# Fitting a nanobody to a bacterial nucleotidyltransferase domain

The surface this nanobody covers combines helices, strands and a short loop, mixing charged side chains with hydrophobic patches. It belongs to a bacterial polymerase beta nucleotidyltransferase domain-containing protein.

Target sequence: MTLLQRLDRERVERREALRLEVRQQLRDVLRRLNPASEVVIFGSVAEPFHFTETSDIDLALAAEPAGLSIYQLTGLLAEEMGRPVDVILLSECRFRDRILEEGELWTLPR

Starting nanobody: QVQLQESGGGLVQAGGSLRLSCAVSGSFSSLDSMGWYRQAPGKQREFVASILDGGATVYRDSVKGRFTISRDNAKNTVYLQMNSLKPEDTAVYYCNAYVRLEGSIVKGYEYWGQGTQVTVSS

The predicted pose of the binder on its target:
């Protein structure tokens, strides 16, 4: 096994381990905040083996979150997750179809 | 609606083999990637092996050469052949799949199985 093959394999493992950790954290935070019954995650957090230490978290909602503004939600998520979080409204986004096509749906318990 | 059912776990001596299966049932249009993760008591769930819809495979370093992931698209089933098992492989093994549901405009839904216990005795 070459050095390049070993470094690439270690990178893949680190990325997937981080992605799993971040997804678990994000799901727990979203369950506590309960901003909507459904959330679409997209970008590298939704793609196996591609989420890195410098990746942002991308979320989409169908409508304004319950009980707080989208700006308050974005700030709380960024603080809890320790990294930038982008939250968009699908109703206001011209890239809606692309996000839905590429995204992963999470259903949050009530 | 969509269910993932693991089977094939059990108790085995070190050096032995087991074959895990995970069948996906229910109403869905297609399966994307499928994979196996595991969780030992007191530890975080960790990646073991994945097979992408194009057939490419990815393995955790500690199982490479000992474990083989494969899928049967006609049966909507993913397999994990585990050879040369070690006590460190003891864990609950979970099947994971990304599923596109019929009529859904969203690409994927993540589903997990309930898990199957693998215990490797020394």
């Amino acid at each position: 096994m070459t050095l390049l093959q070993r470094l690439d394999r270690e990178r893949v493992e680190r990325r997937e381990a981080l992605r799993l950790e971040v997804r678990q954290q994000l799901r727990d935070v979203l369950r506590r905040l309960n901003p909507a019954s459904e959330v679409v995650i997209f970008g590298s957090v939704a793609e196996p083996f591609h989420f890195t230490e410098t990746s942002d978290i991308d979320l989409a909602l169908a409508a304004e979150p319950a009980g707080l503004s989208i700006y308050q939600l974005t700030g709380l998520l960024a603080e809890e997750m320790g990294r930038p979080v982008d939250v968009i409204l699908l109703s206001e986004c011209r890239f809606r179809d692309r996000i839905l096509e590429e995204g992963e749906l999470w259903t949050l318990p009530r | 609606q969509v269910q993932l059912q693991e089977s094939g776990g059990g108790l085995v001596q070190a050096g032995g083999s087991l074959r895990l299966s995970c069948a996906v049932s229910g109403s869905f249009s297609s399966l994307d990637s499928m994979g196996w993760y595991r969780q030992a008591p007191g530890k975080q769930r960790e990646f073991v092996a994945s097979i992408l819809d194009g057939g490419a495979t990815v393995y955790r370093d500690s199982v490479k050469g000992r474990f083989t992931i494969s899928r049967d698209n006609a049966k909507n089933t993913v397999y994990l052949q585990m050879n040369s098992l070690k006590p460190e492989d003891t864990a609950v093994y979970y099947c994971n799949a990304y599923v596109r549901l019929e009529g859904s405009i969203v690409k994927g839904y993540e589903y997990w199985g309930q898990g199957t216990q693998v215990t490797v005795s020394s």

All structures and binding effects here are inferred by computation, not observed in experiments. Residues are numbered sequentially along each chain, not by an antibody scheme. Each variant is made from and compared with the incumbent, the best design so far. The starting nanobody has no reliable modelled position on the target.

1. Q: What does V58T do in the binder's CDR2 loop? A: Predicted binding is reduced. Threonine swaps one of valine's methyl groups for a hydroxyl, but neither design docks convincingly, so contacts cannot explain the loss.

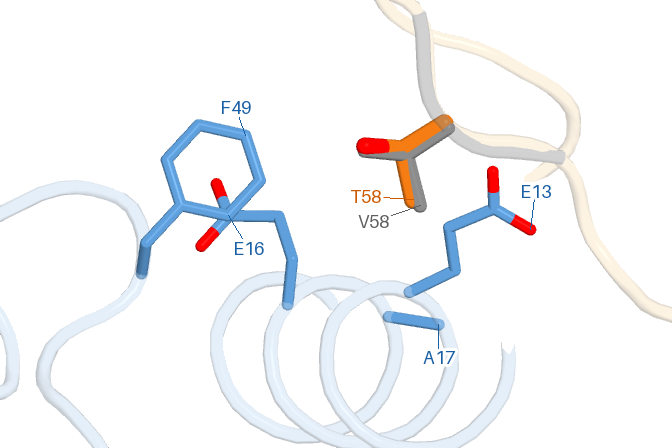
V58T near target Glu13, Glu16, Ala17 and Phe49, with the old binder laid onto the new pose (old side chain gray, new orange, target blue). Throughout, dashed lines are the polar contacts of just the one model drawn; the text follows the consensus of the predictions, so the two can differ.

2. Q: How does Y98W, a larger aromatic in CDR3, fare? A: It is computed to be unfavorable. The nanobody's placement remains uncertain, leaving no structural explanation.

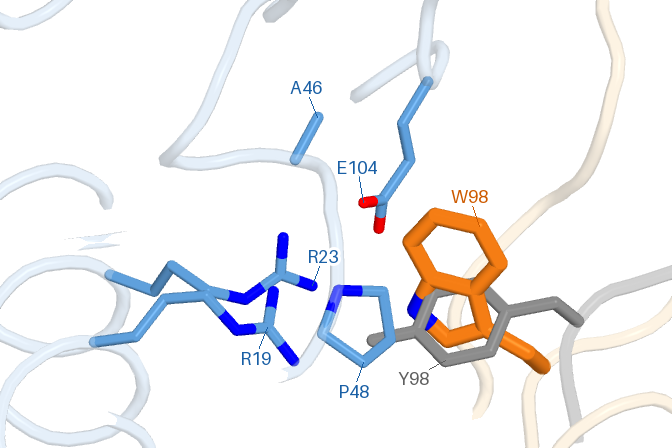
Y98W with target Arg19, Arg23, Pro48 and Glu104.

3. Q: What about two aspartates in CDR3, G108D/E110D? A: The pair is predicted to weaken binding. One mutation adds a negative charge and the other shortens an acidic side chain, but without a dependable pose their roles are unclear.

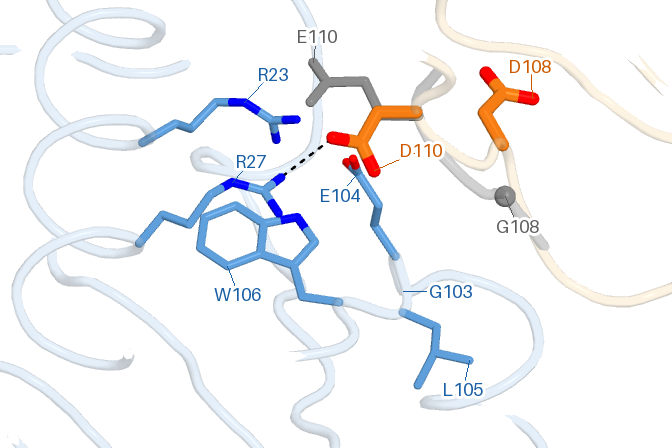
G108D/E110D with target Arg23, Arg27, Glu104 and Trp106.

4. Q: Does L52M in CDR2 make a difference? A: Predicted binding is greatly improved, and this variant becomes the incumbent. The previously unsettled nanobody now has a well-defined pose, with its Met52 against target Glu16. Unbranched, flexible methionine may fit along the glutamate's carbon chain in a way leucine cannot.

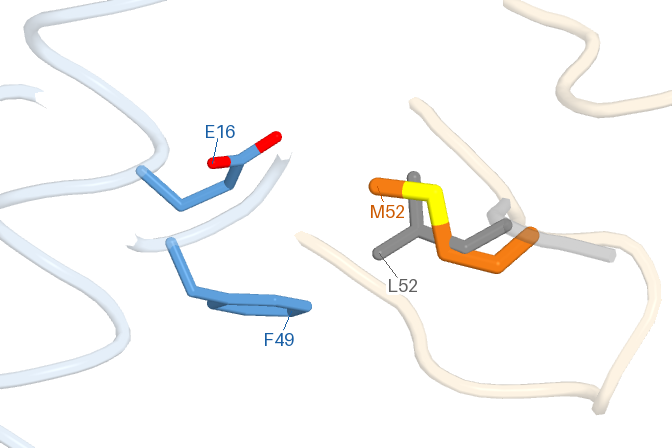
L52M near target Glu16 and Phe49, with the old binder laid onto the new pose.

5. Q: What follows from M52L/E110D? A: This variant is expected to be a much weaker binder, and its placement is uncertain. The incumbent's Glu110 forms a salt bridge with target Arg27 and rests on Trp106, contacts that a shorter aspartate might miss. Undoing L52M, however, could account for the loss by itself.

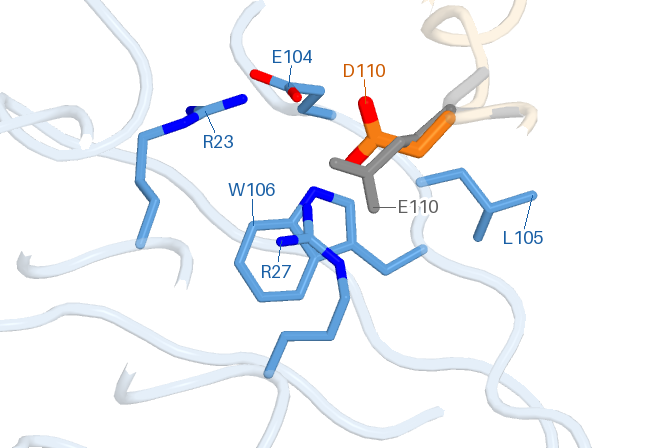
E110D laid onto the earlier pose, near target Arg23, Arg27 and Trp106.

6. Q: How does CDR2 respond to S50L? A: The mutation is predicted to impair binding severely. Binder Ser50 only grazes target Leu20, and with leucine there the defined pose is lost. There may be too little room for a larger side chain.

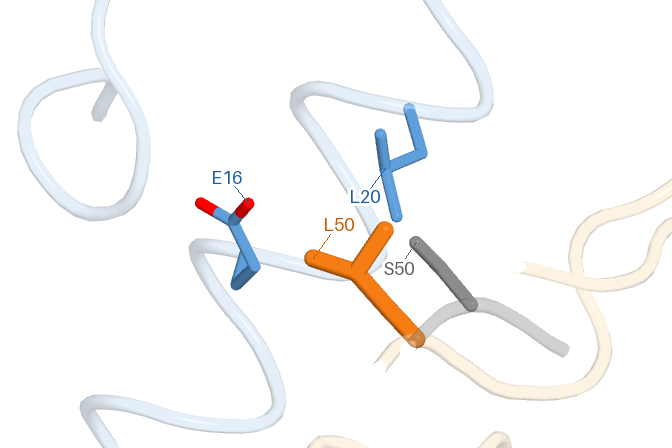
S50L with target Glu16 and Leu20.

7. Q: What happens with Y59L/V106E, spanning CDR2 and CDR3? A: Predicted binding is sharply reduced, and no reliable pose remains. The incumbent's Tyr59 brushes target Ala17, while its Val106 lightly meets target Leu100, Gly103 and Leu105. A charge beside those leucines could be costly, though the two mutations are not tested separately.

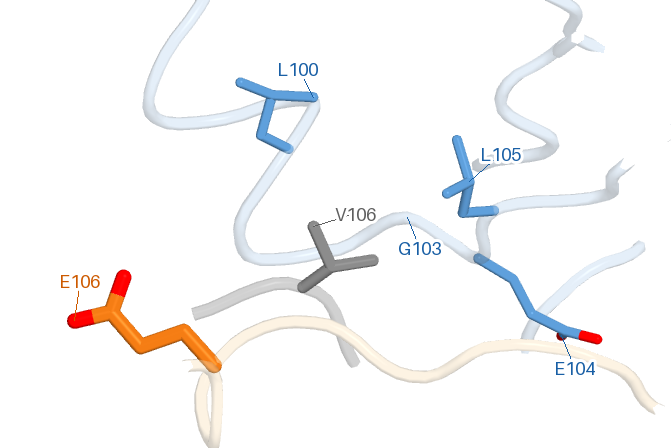
V106E laid onto the earlier pose, near target Leu100, Gly103, Glu104 and Leu105.

8. Q: What does a positive charge, M52R, bring? A: It is computed to be highly unfavorable. Binder Met52 lies against target Glu16, so a salt bridge looks plausible, yet the arginine variant cannot be placed with confidence. Taken with the leucine result, this suggests that the site prefers a side chain both flexible and nonpolar.

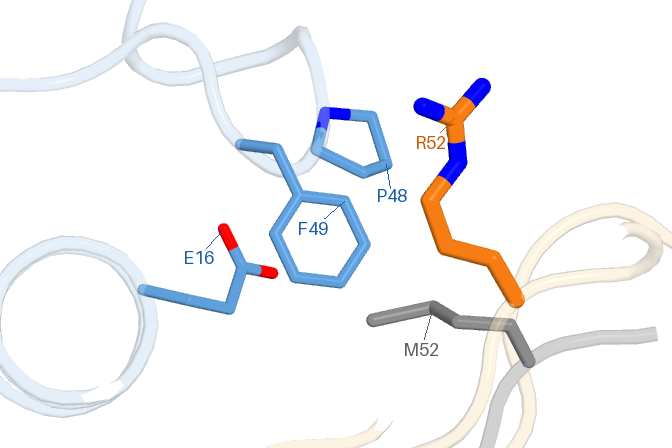
M52R with target Glu16, Pro48 and Phe49.

9. Q: Does removing a hydroxyl with Y59F matter? A: Predicted binding is essentially unchanged, so the incumbent stays. Either ring makes only glancing contact with target Ala17, suggesting that the hydroxyl contributes little. Elsewhere, binder Ile105 gains contact with target Leu100, without clear benefit.

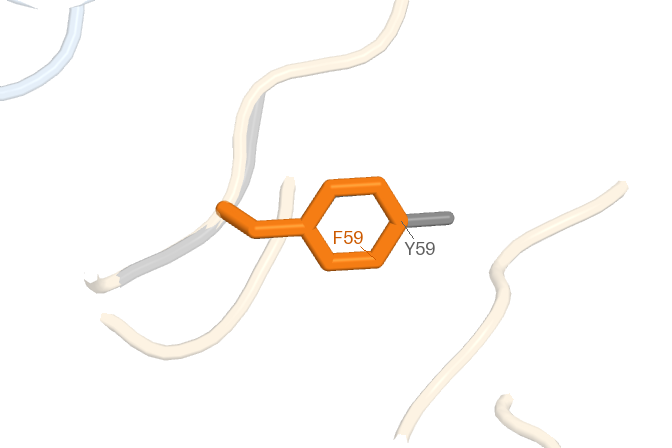
Y59F, with no target residue near enough to be drawn.

10. Q: What is the effect of V58Y/Y98D? A: The pair is predicted to weaken binding greatly, and the pose becomes unreliable. The incumbent's Val58 nestles against target Glu16, Ala17 and Leu20, while its Tyr98 hydrogen-bonds to target Arg23 and leans on Glu104. Tyrosine may crowd the first site, or aspartate may be repelled by Glu104 at the second.

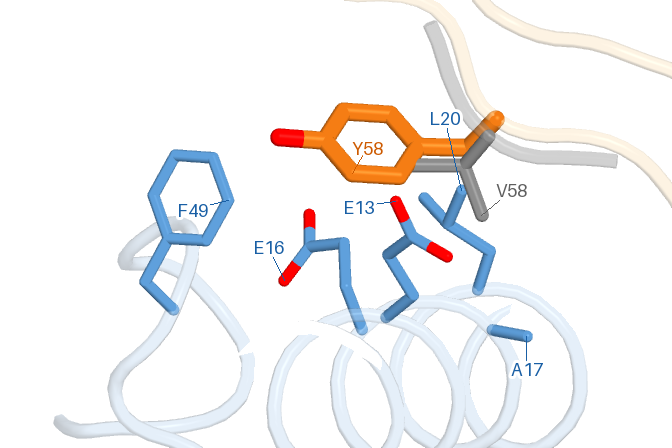
V58Y with target Glu16, Ala17, Leu20 and Phe49.

11. Q: How does S50D/E110S compare? A: It is expected to be a far weaker binder, with no trustworthy pose. It removes the binder carboxylate that pairs with target Arg27 and introduces one near hydrophobic Leu20 of the target. Either change could be responsible.

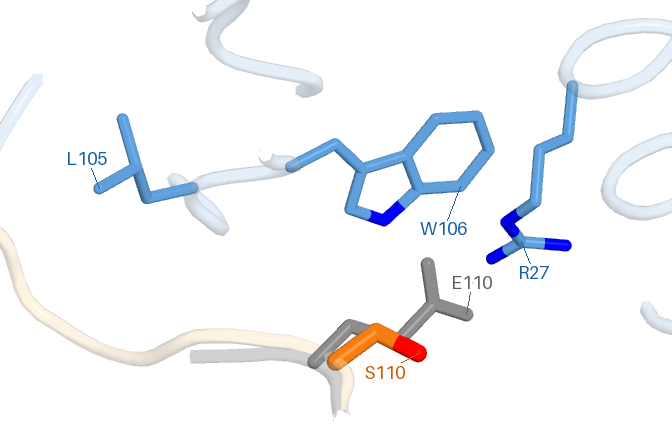
E110S laid onto the earlier pose, near target Arg27, Leu105 and Trp106.

12. Q: What does V58T do now that the binder carries Met52? A: Predicted binding is greatly reduced. Valine's fit against target Glu16, Ala17 and Leu20 gives way to an uncertain pose. Since threonine is nearly the same size, its polarity is the likely problem.

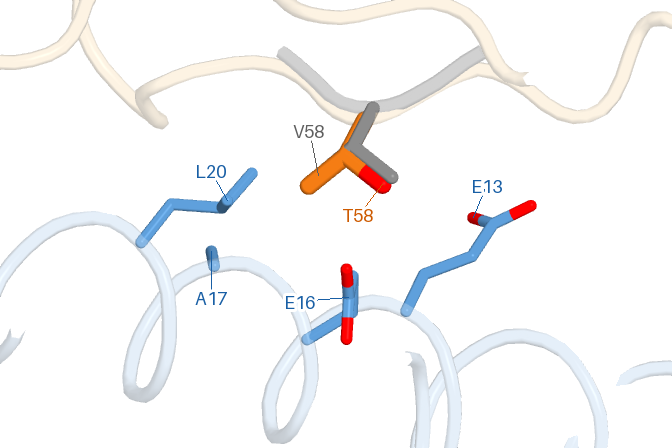
V58T with target Glu13, Glu16, Ala17 and Leu20.

13. Q: What comes of G108R in CDR3? A: It is predicted to strengthen binding and joins L52M in the incumbent. Arginine keeps glycine's backbone hydrogen bond with target Leu105, while adding a salt bridge to target Glu47 and a hydrogen bond to the backbone of Ala46. A long, positive side chain seems to suit this acidic neighborhood. The pose also shifts, moving binder Tyr37 from target Gln24 to Glu16 and Leu20.

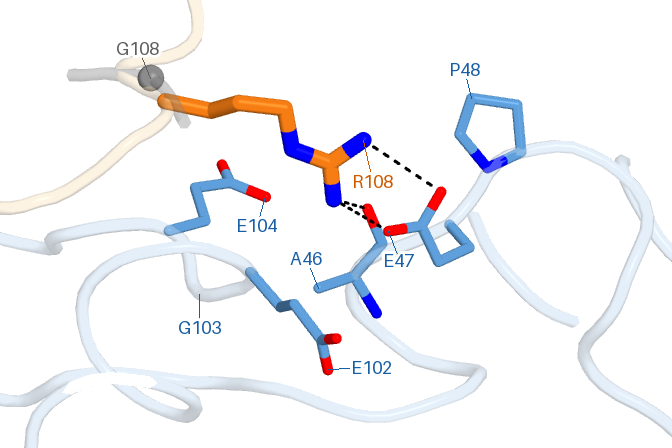
G108R with target Ala46, Glu47, Glu102 and Glu104.

14. Q: And removing a side chain with V58G? A: This is computed to be strongly unfavorable. The new incumbent's Val58 sits against target Phe49, whereas glycine makes no lasting contact. The pose moves, and binder Tyr37 loses its contacts with target Glu16 and Leu20. Nonpolar packing at binder position 58 again appears important.

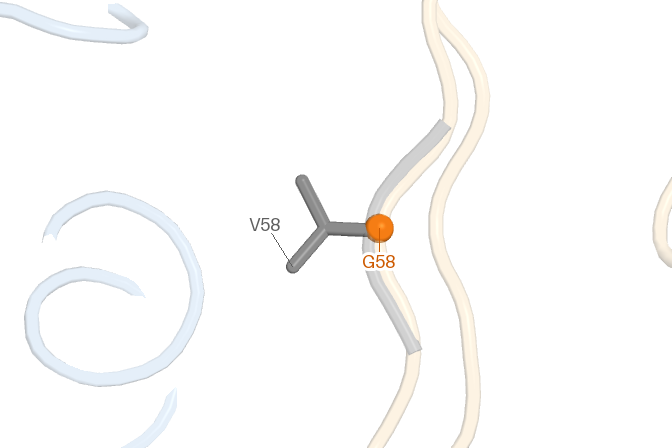
V58G, with the old binder laid onto the new pose and no target residue close enough to draw.

15. Q: What results from changing two CDR3 tyrosines, Y98Q/Y109H? A: The pair is predicted to improve binding greatly, and both mutations are carried forward. Binder Tyr98 hydrogen-bonds to target Arg19 and rests on Pro48, whereas Gln98 merely skims target Arg23 and Glu104. Binder His109 lies against target Leu105, as the tyrosine does. The pose shifts again, restoring framework contacts lost with G108R: binder Tyr37 and Arg45 meet target Gln24, and binder Phe47 meets target Ala17. This reseating may explain the gain, but neither mutation can be credited alone.

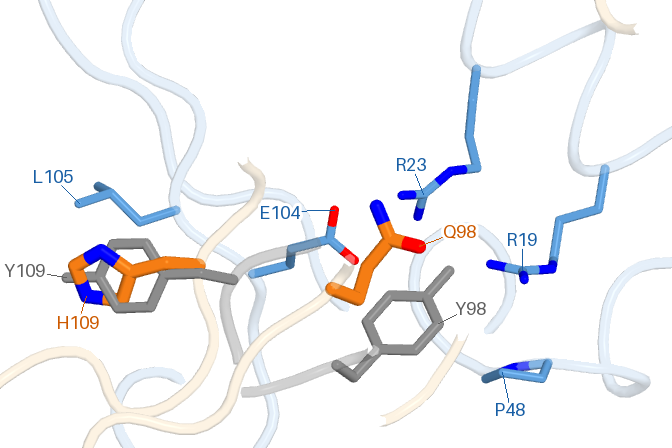
Y98Q/Y109H with target Arg19, Arg23, Pro48, Glu104 and Leu105.

16. Q: Where does A56S/K107R lead? A: Predicted binding is about the same, and the incumbent is kept. Binder position 56 contacts target Phe49 either way. Arg107 retains lysine's backbone hydrogen bond with target Leu100 and gains a salt bridge to target Glu101. Binder Arg100 loses its own bridge to that glutamate, so the changes may cancel.

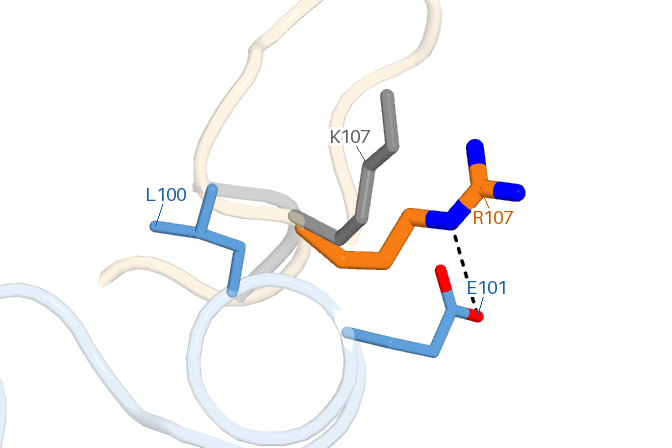
K107R with target Leu100 and Glu101.

The best design overall carries L52M/Y98Q/G108R/Y109H. It has a confidently modelled interface and is expected to be a far stronger binder than the start.

Final sequence: QVQLQESGGGLVQAGGSLRLSCAVSGSFSSLDSMGWYRQAPGKQREFVASIMDGGATVYRDSVKGRFTISRDNAKNTVYLQMNSLKPEDTAVYYCNAQVRLEGSIVKRHEYWGQGTQVTVSS

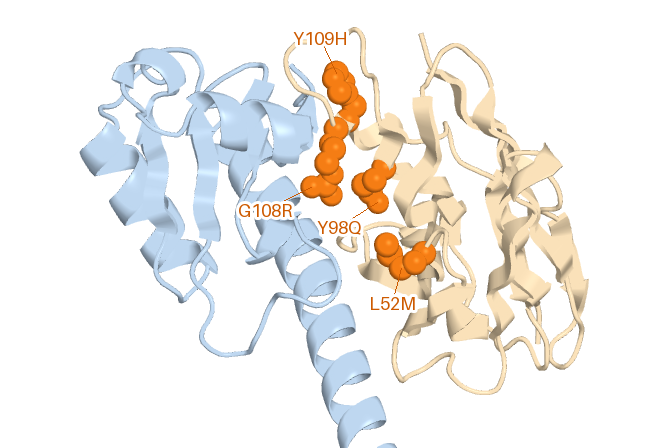
The final complex, with the target pale blue, the binder pale orange and the mutated side chains as orange spheres.

So what does this target want? In CDR2, the predictions favor nonpolar side chains of particular shapes: flexible Met52 on target Pro48 and Phe49, and compact Val58 on target Glu16, Ala17 and Phe49.

In CDR3, they favor backbone hydrogen bonds to target Leu100 and Leu105, flanked by complementary charges. In the final model, binder Arg108 pairs with target Glu104, binder Arg100 with target Glu101, and binder Glu110 with target Arg23 and Arg27. The binder's Ile105 and Val106 add hydrophobic packing, and its Gln98 and His109 are favored as a pair. Framework residues Tyr37, Gln44, Arg45, Phe47 and Trp112 line the target helix from Ala17 to Asp28.

The predictions argue against leucine or arginine at binder position 52, threonine or glycine at 58, and leucine at 50. New acidic residues at 50, 98, 106 or 108, and replacements for Glu110, also look risky, though they appear only in double mutants.